Reshaping a minibinder against a CDC48 N-terminal subdomain protein

The surface this binder covers is a patch of helix and neighboring loops, where aromatic and aliphatic side chains lie among a few charged ones. It belongs to a CDC48 N-terminal subdomain domain-containing protein from Candidatus Marsarchaeota group 2, and the 67-residue minibinder meets it with two helices.

Target sequence: MVFCRVIEARGLYVGKNRVGLHRASLSSLGAAVGDCVGVEGGRRTVARVGWILSRPEEANSVSMDSVIRQNCDTRVGGRVVVFKLTPKPALNVVLTPKSYPGPKEDLEALGIVNISSVSYPTLFDQPFTRYVKGKLTGYPLVVGDIVLVPVLGRQAPFSTVDTEPRGAVVVDENTQLTIRG

Starting binder: SNETPAERNARIIRELKKEIRVTKGFLQKLLDKQAAGDDTQLMRYEIDLTKSALRKFKAKLRAEQAL

All structures and binding effects here are computed, and only experiments could confirm them. Each design makes one or more swaps in the best design so far and is compared with it.

The first design makes Val22Glu in helix 1, where the valine grazes the target's Arg154. This binder is predicted to bind more weakly than the starting one. Glutamate beside arginine might suggest a salt bridge, but the variant has no reliable modelled pose, so the cause of the loss is unclear.

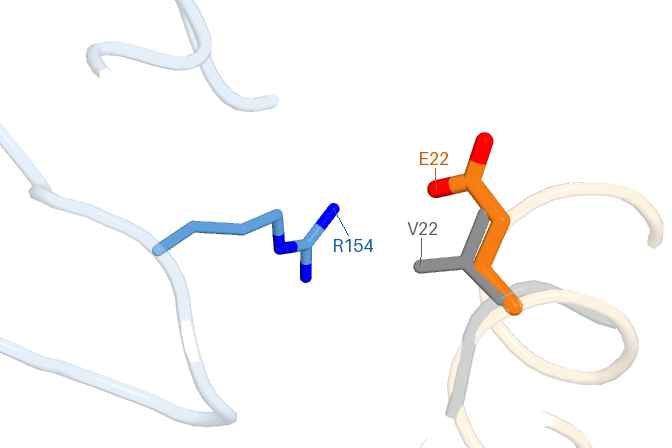
Val22Glu overlaid on the earlier pose near target Arg154, with the old side chain gray, the new one orange and target residues blue. These views use one predicted model apiece and draw its polar contacts as dashes; the text goes by what most predictions agree on, which may be fewer bonds.

Arg11Val and Glu15Arg also sit in helix 1. Both old residues brush the target's Val118, and the glutamate also skims its Ser116. Here the pair keeps predicted binding about steady and is not kept. The new contacts are uncertain, but such peripheral positions may contribute little.

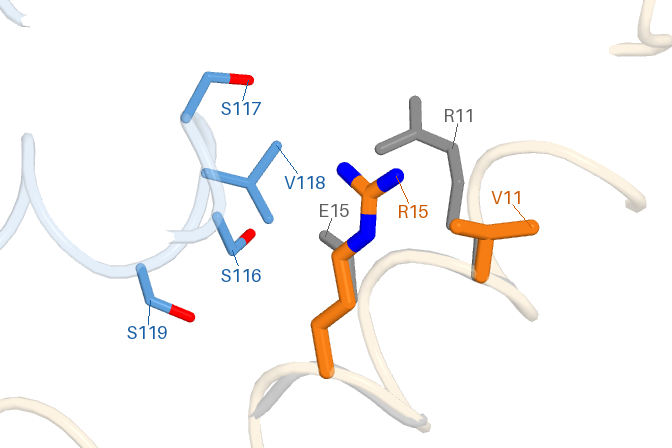
Arg11Val and Glu15Arg on the earlier pose, beside target Ser116, Ser117, Val118 and Ser119.

Glu15Asp shortens that same glutamate, while Phe57Asp replaces a helix 2 ring resting on the target's Ser119, Leu123 and Leu152. Carrying both, the binder is expected to form a weaker interaction. No dependable pose emerges. Putting a charge against two leucines is the likelier culprit, though neither swap is tested alone.

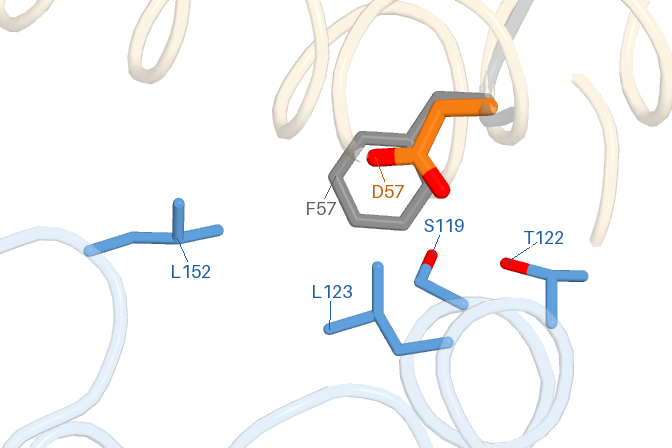
Phe57Asp on the earlier pose, among target Ser119, Thr122, Leu123 and Leu152.

Ala53Tyr enlarges a small helix 2 residue lying against the target's Leu152. The prediction: no real change in binding. The tyrosine keeps that contact and hydrogen bonds to the backbone of target Pro121, while binder Leu42 reaches target Tyr131. These additions bring no clear benefit, and alanine stays.

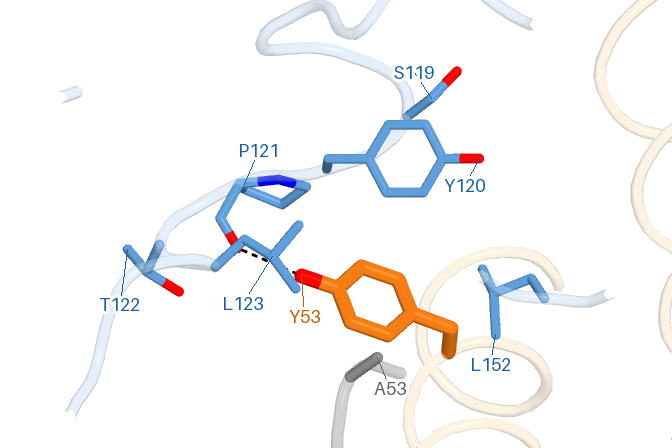
Ala53Tyr with target residues including Pro121, Leu123 and Leu152.

Leu42Gln and Tyr45Leu come together in helix 2, where the old leucine has no consistent partner and the tyrosine leans on the target's Tyr131. If you make both swaps, predicted binding goes up. Binder Gln42 lightly touches target Tyr131 and Lys135, and binder Leu45 makes no lasting contact. Glutamine may suit this partly polar edge, but the contacts do not explain the gain. Both swaps carry forward.

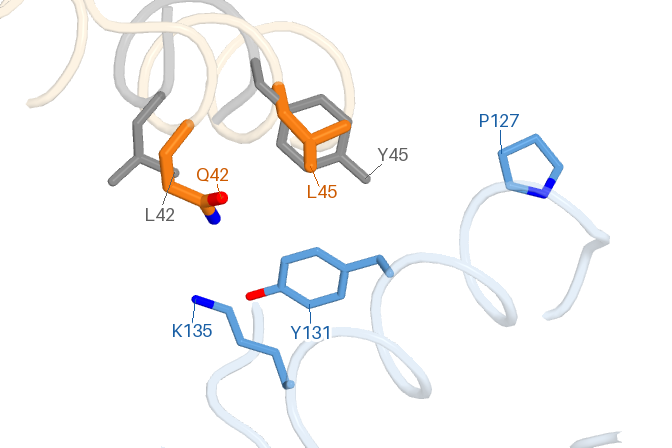
Leu42Gln and Tyr45Leu near target Pro127, Tyr131 and Lys135.

Ile12Val trims a helix 1 residue that rests on the target's Val118. This binder is predicted to bind about as strongly as the best design so far. Valine makes the same contact, so the extra carbon seems dispensable. The swap is not adopted.

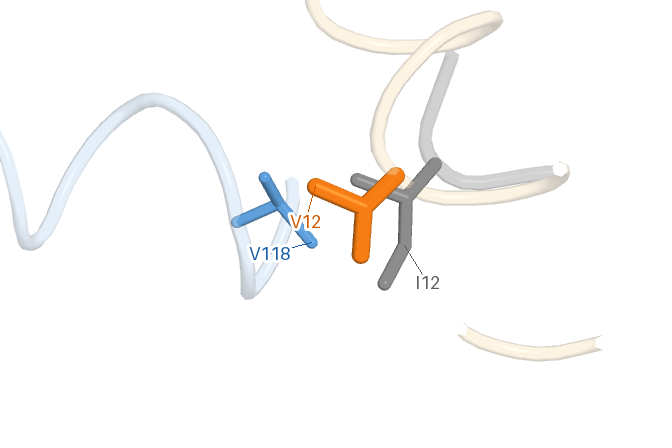
Ile12Val beside target Val118.

Glu46Val replaces a helix 2 glutamate in light contact with the target's Tyr131. Here the swap sharply lowers computed binding, and the binder cannot be placed with confidence. Valine cannot hydrogen bond through its side chain and is less comfortable in a helix, and either could matter.

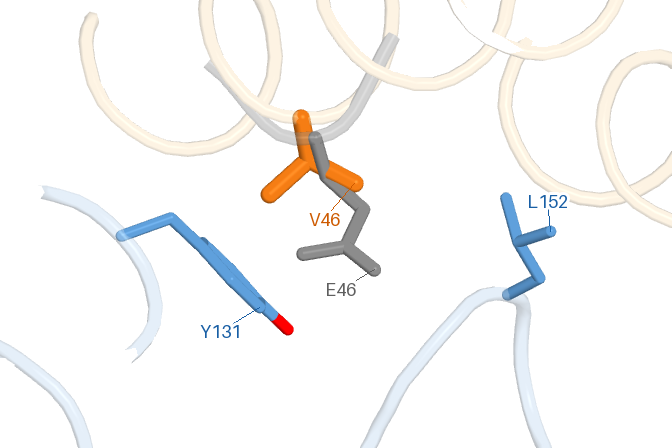
Glu46Val on the earlier pose, with target Tyr131 and Leu152.

Ala53Pro returns to the alanine facing the target's Leu152. With proline, the binder forms a far weaker predicted interaction than the best design so far. There is no trustworthy pose, but proline lacks the backbone hydrogen that a helix relies on and probably distorts helix 2.

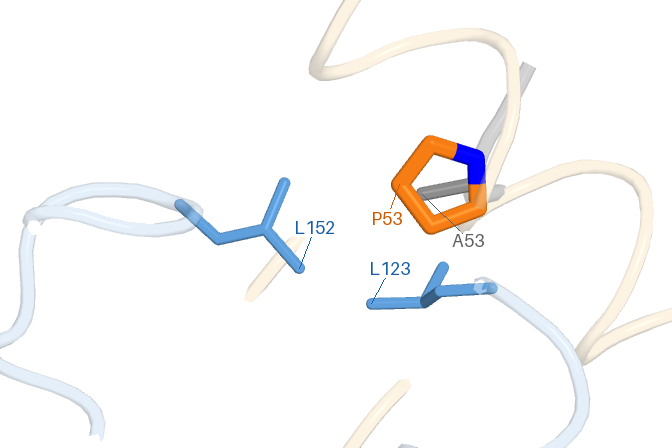
Ala53Pro on the earlier pose, near target Leu123 and Leu152.

Lys56Ser removes a helix 2 lysine that lies against the target's Thr122 and forms a salt bridge with its Asp125. The computed result: essentially unchanged binding. Serine keeps the threonine contact but loses the bridge, and binder Ile12 and Phe57 lose target Val118 and Leu123, respectively. Meanwhile, binder Gln42 engages target Gly134 and the Tyr131 backbone, which may compensate. Lysine stays.

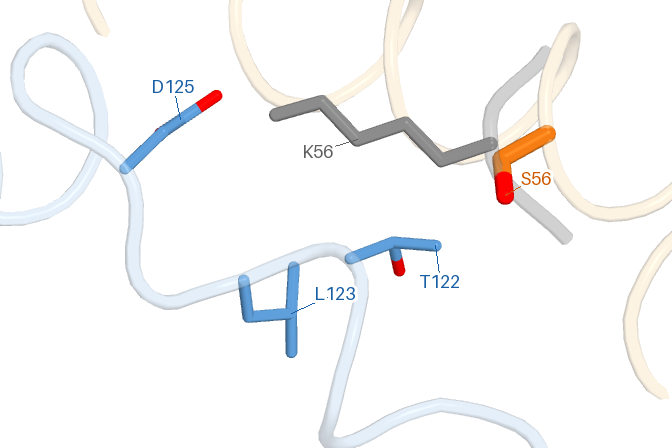
Lys56Ser with target Thr122, Leu123 and Asp125.

Leu49Ala shrinks a helix 2 side chain pressed against the target's Tyr131. Make this swap, and modelled binding goes up. Alanine still touches that ring, while binder Gln42 now hydrogen bonds to the same tyrosine's backbone and settles against target Gly134 and Lys135. Binder Ile12 loses its packing with target Val118, as do binder Thr50 and Ala53 with target Leu152. The smaller residue plausibly lets the helix seat differently, and it carries forward.

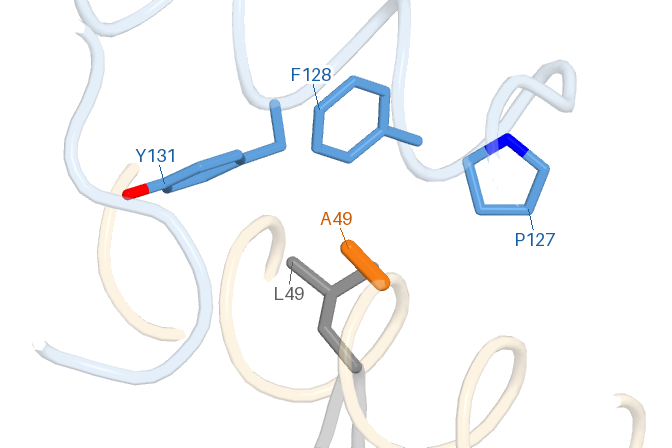
Leu49Ala facing target Pro127, Phe128 and Tyr131.

Lys60Glu reverses the charge of a helix 2 residue that only skims the target's Pro121. This binder is predicted to bind far more weakly than the best design so far, and its pose is unresolved. So slight a contact cannot explain the drop, though longer-range repulsion, perhaps from target Asp125, might.

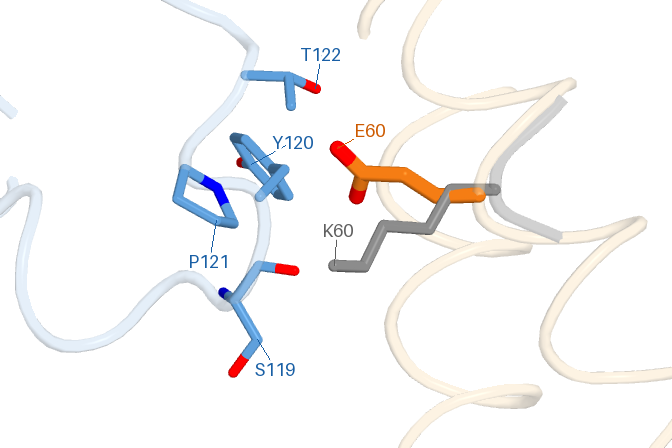
Lys60Glu on the earlier pose, beside target Ser119, Tyr120, Pro121 and Thr122.

Ala53Trp changes an alanine that by now just brushes the target's Leu123. Here the swap raises predicted binding and is kept. Tryptophan nestles among target Leu123, Phe128, Val151 and Leu152 and hydrogen bonds to the Leu123 backbone. Binder Ala49 gains target Phe128, and binder Lys56 shifts its packing from target Thr122 to Leu123. The indole appears to fill a hydrophobic hollow. Tyrosine reached less of this hollow, although it was tried before the swaps at binder positions 42, 45 and 49.

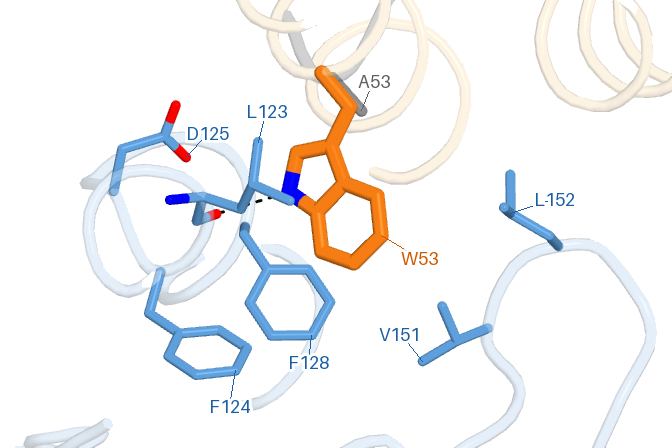
Ala53Trp among target Leu123, Phe124, Asp125, Phe128, Val151 and Leu152.

Asp48Glu is paired with Lys60Glu in helix 2, where the old residues graze the target's Pro127 and Tyr120, respectively. Carrying both, the binder forms a much weaker computed interaction. Binder Glu48 rests on target Pro127, binder Glu60 skims target Thr122, and binder Gln42 adds packing with target Tyr131. These contacts do not account for the loss, but the earlier result for Lys60Glu alone points to the charge reversal.

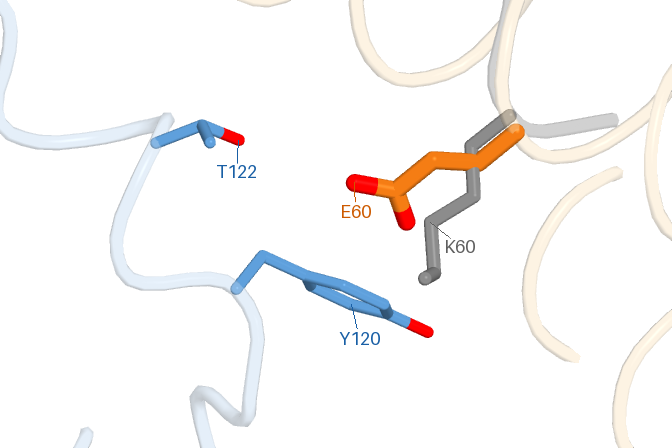
Lys60Glu near target Tyr120 and Thr122.

Gln42Ile and Phe57Leu alter opposite ends of the helix 2 interface. The glutamine bonds to the target's Tyr131 backbone and touches its Gly134 and Lys135, while the phenylalanine sits against its Tyr120 and Leu123. The prediction: a far worse binder. No reliable pose is available, but isoleucine cannot make that hydrogen bond and leucine offers less surface, so either could contribute.

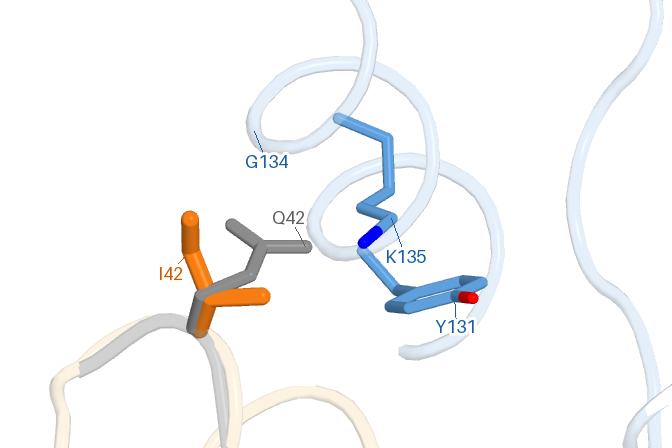
Gln42Ile on the earlier pose, with target Tyr131, Gly134 and Lys135.

Another design combines Gln42Ile with Thr23Glu, replacing the same glutamine and a helix 1 threonine that brushes the target's Leu152. If you make these swaps, expected binding falls steeply. Again the placement is uncertain. The shared isoleucine is a suspect, though a new charge beside the target's leucine could also hurt.

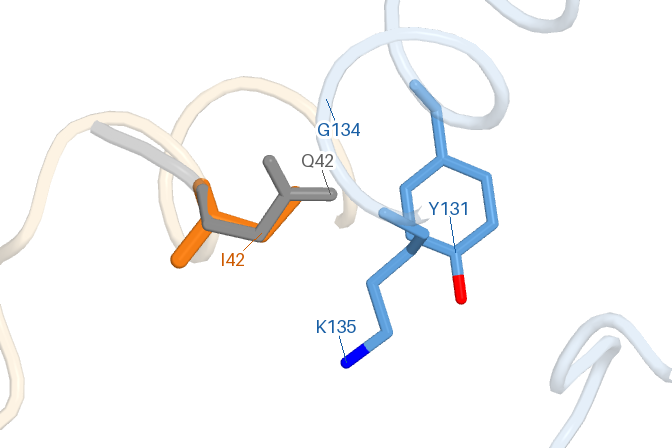
Gln42Ile from this pair, overlaid on the earlier pose by target Tyr131, Gly134 and Lys135.

Phe26Tyr comes with Asp48Glu. The helix 1 phenylalanine covers the target's Leu152 and Gly153, and the aspartate lightly touches its Pro127. This binder is predicted to bind about as well as the best design so far. Both new residues keep those contacts, as conservative swaps often do, though binder Glu46 loses a hydrogen bond to target Tyr131. Neither swap is kept.

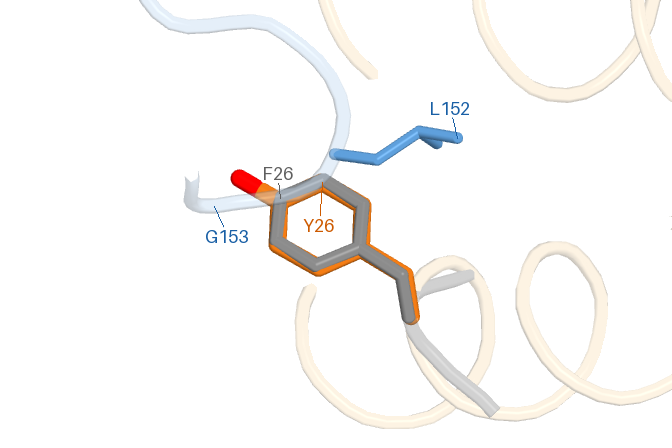
Phe26Tyr from the paired design, against target Leu152 and Gly153.

Phe26Tyr alone adds just a hydroxyl to the ring over the target's Leu152 and Gly153. Here predicted binding holds roughly steady, and phenylalanine stays. Either ring seems to serve. The hydrogen bond from binder Glu46 disappears again, which suggests that losing this bond is not enough to explain the Glu46Val result.

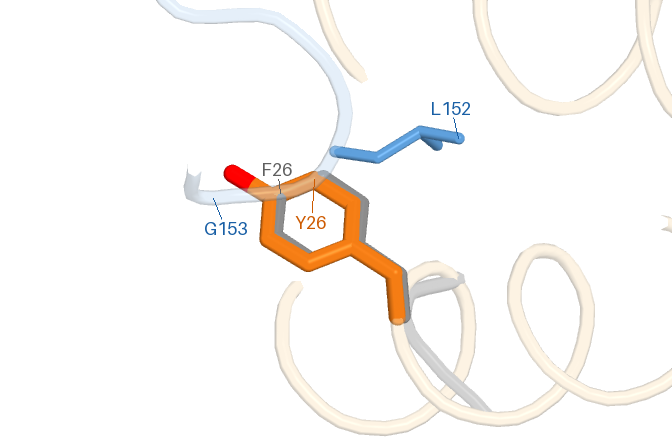
Phe26Tyr alone, beside target Leu152 and Gly153.

The best design overall carries Leu42Gln, Tyr45Leu, Leu49Ala and Ala53Trp. It is predicted to bind far better than the starting binder, and its interface is modelled with confidence.

Final binder: SNETPAERNARIIRELKKEIRVTKGFLQKLLDKQAAGDDTQQMRLEIDATKSWLRKFKAKLRAEQAL

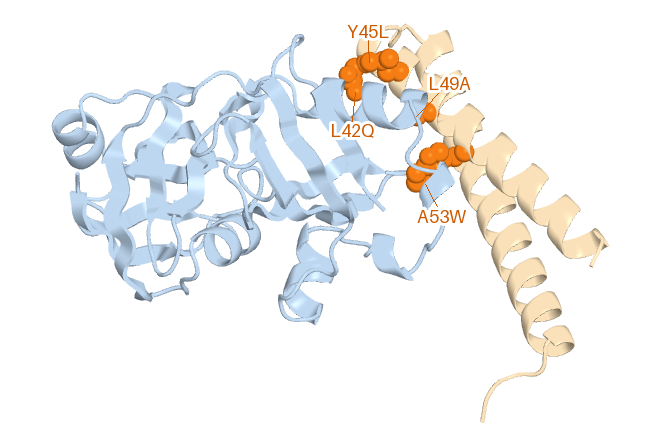
The final complex, with the target pale blue, the binder pale orange and side chains that differ from the start as orange spheres.

The predictions favor a binder whose helix 2 carries most of the interface. At its center, they favor tryptophan at position 53, reaching the target's Leu123, Phe128, Val151 and Leu152, and a small alanine at 49 against the target's Phe128 and Tyr131. At one end, binder Gln42 offers an amide to the target's Tyr131 backbone and binder Leu45 lies on target Arg130 and Tyr131, though their separate contributions are unknown. Binder Glu46 contacts the same tyrosine. Aromatic rings complete the hydrophobic surface, with binder Phe57 on target Tyr120 and Leu123, and phenylalanine or tyrosine at binder position 26 over target Leu152 and Gly153. Binder Ser52 and Lys56 pair with target Asp125, although the salt bridge was dispensable when tested.

In the binder, the predictions argue most clearly against proline at 53, valine at 46 and glutamate at 60, and the last two show that a lightly touching residue can still matter. Isoleucine at 42, aspartate or leucine at 57 and glutamate at 23 also look risky, but that evidence comes only from paired swaps.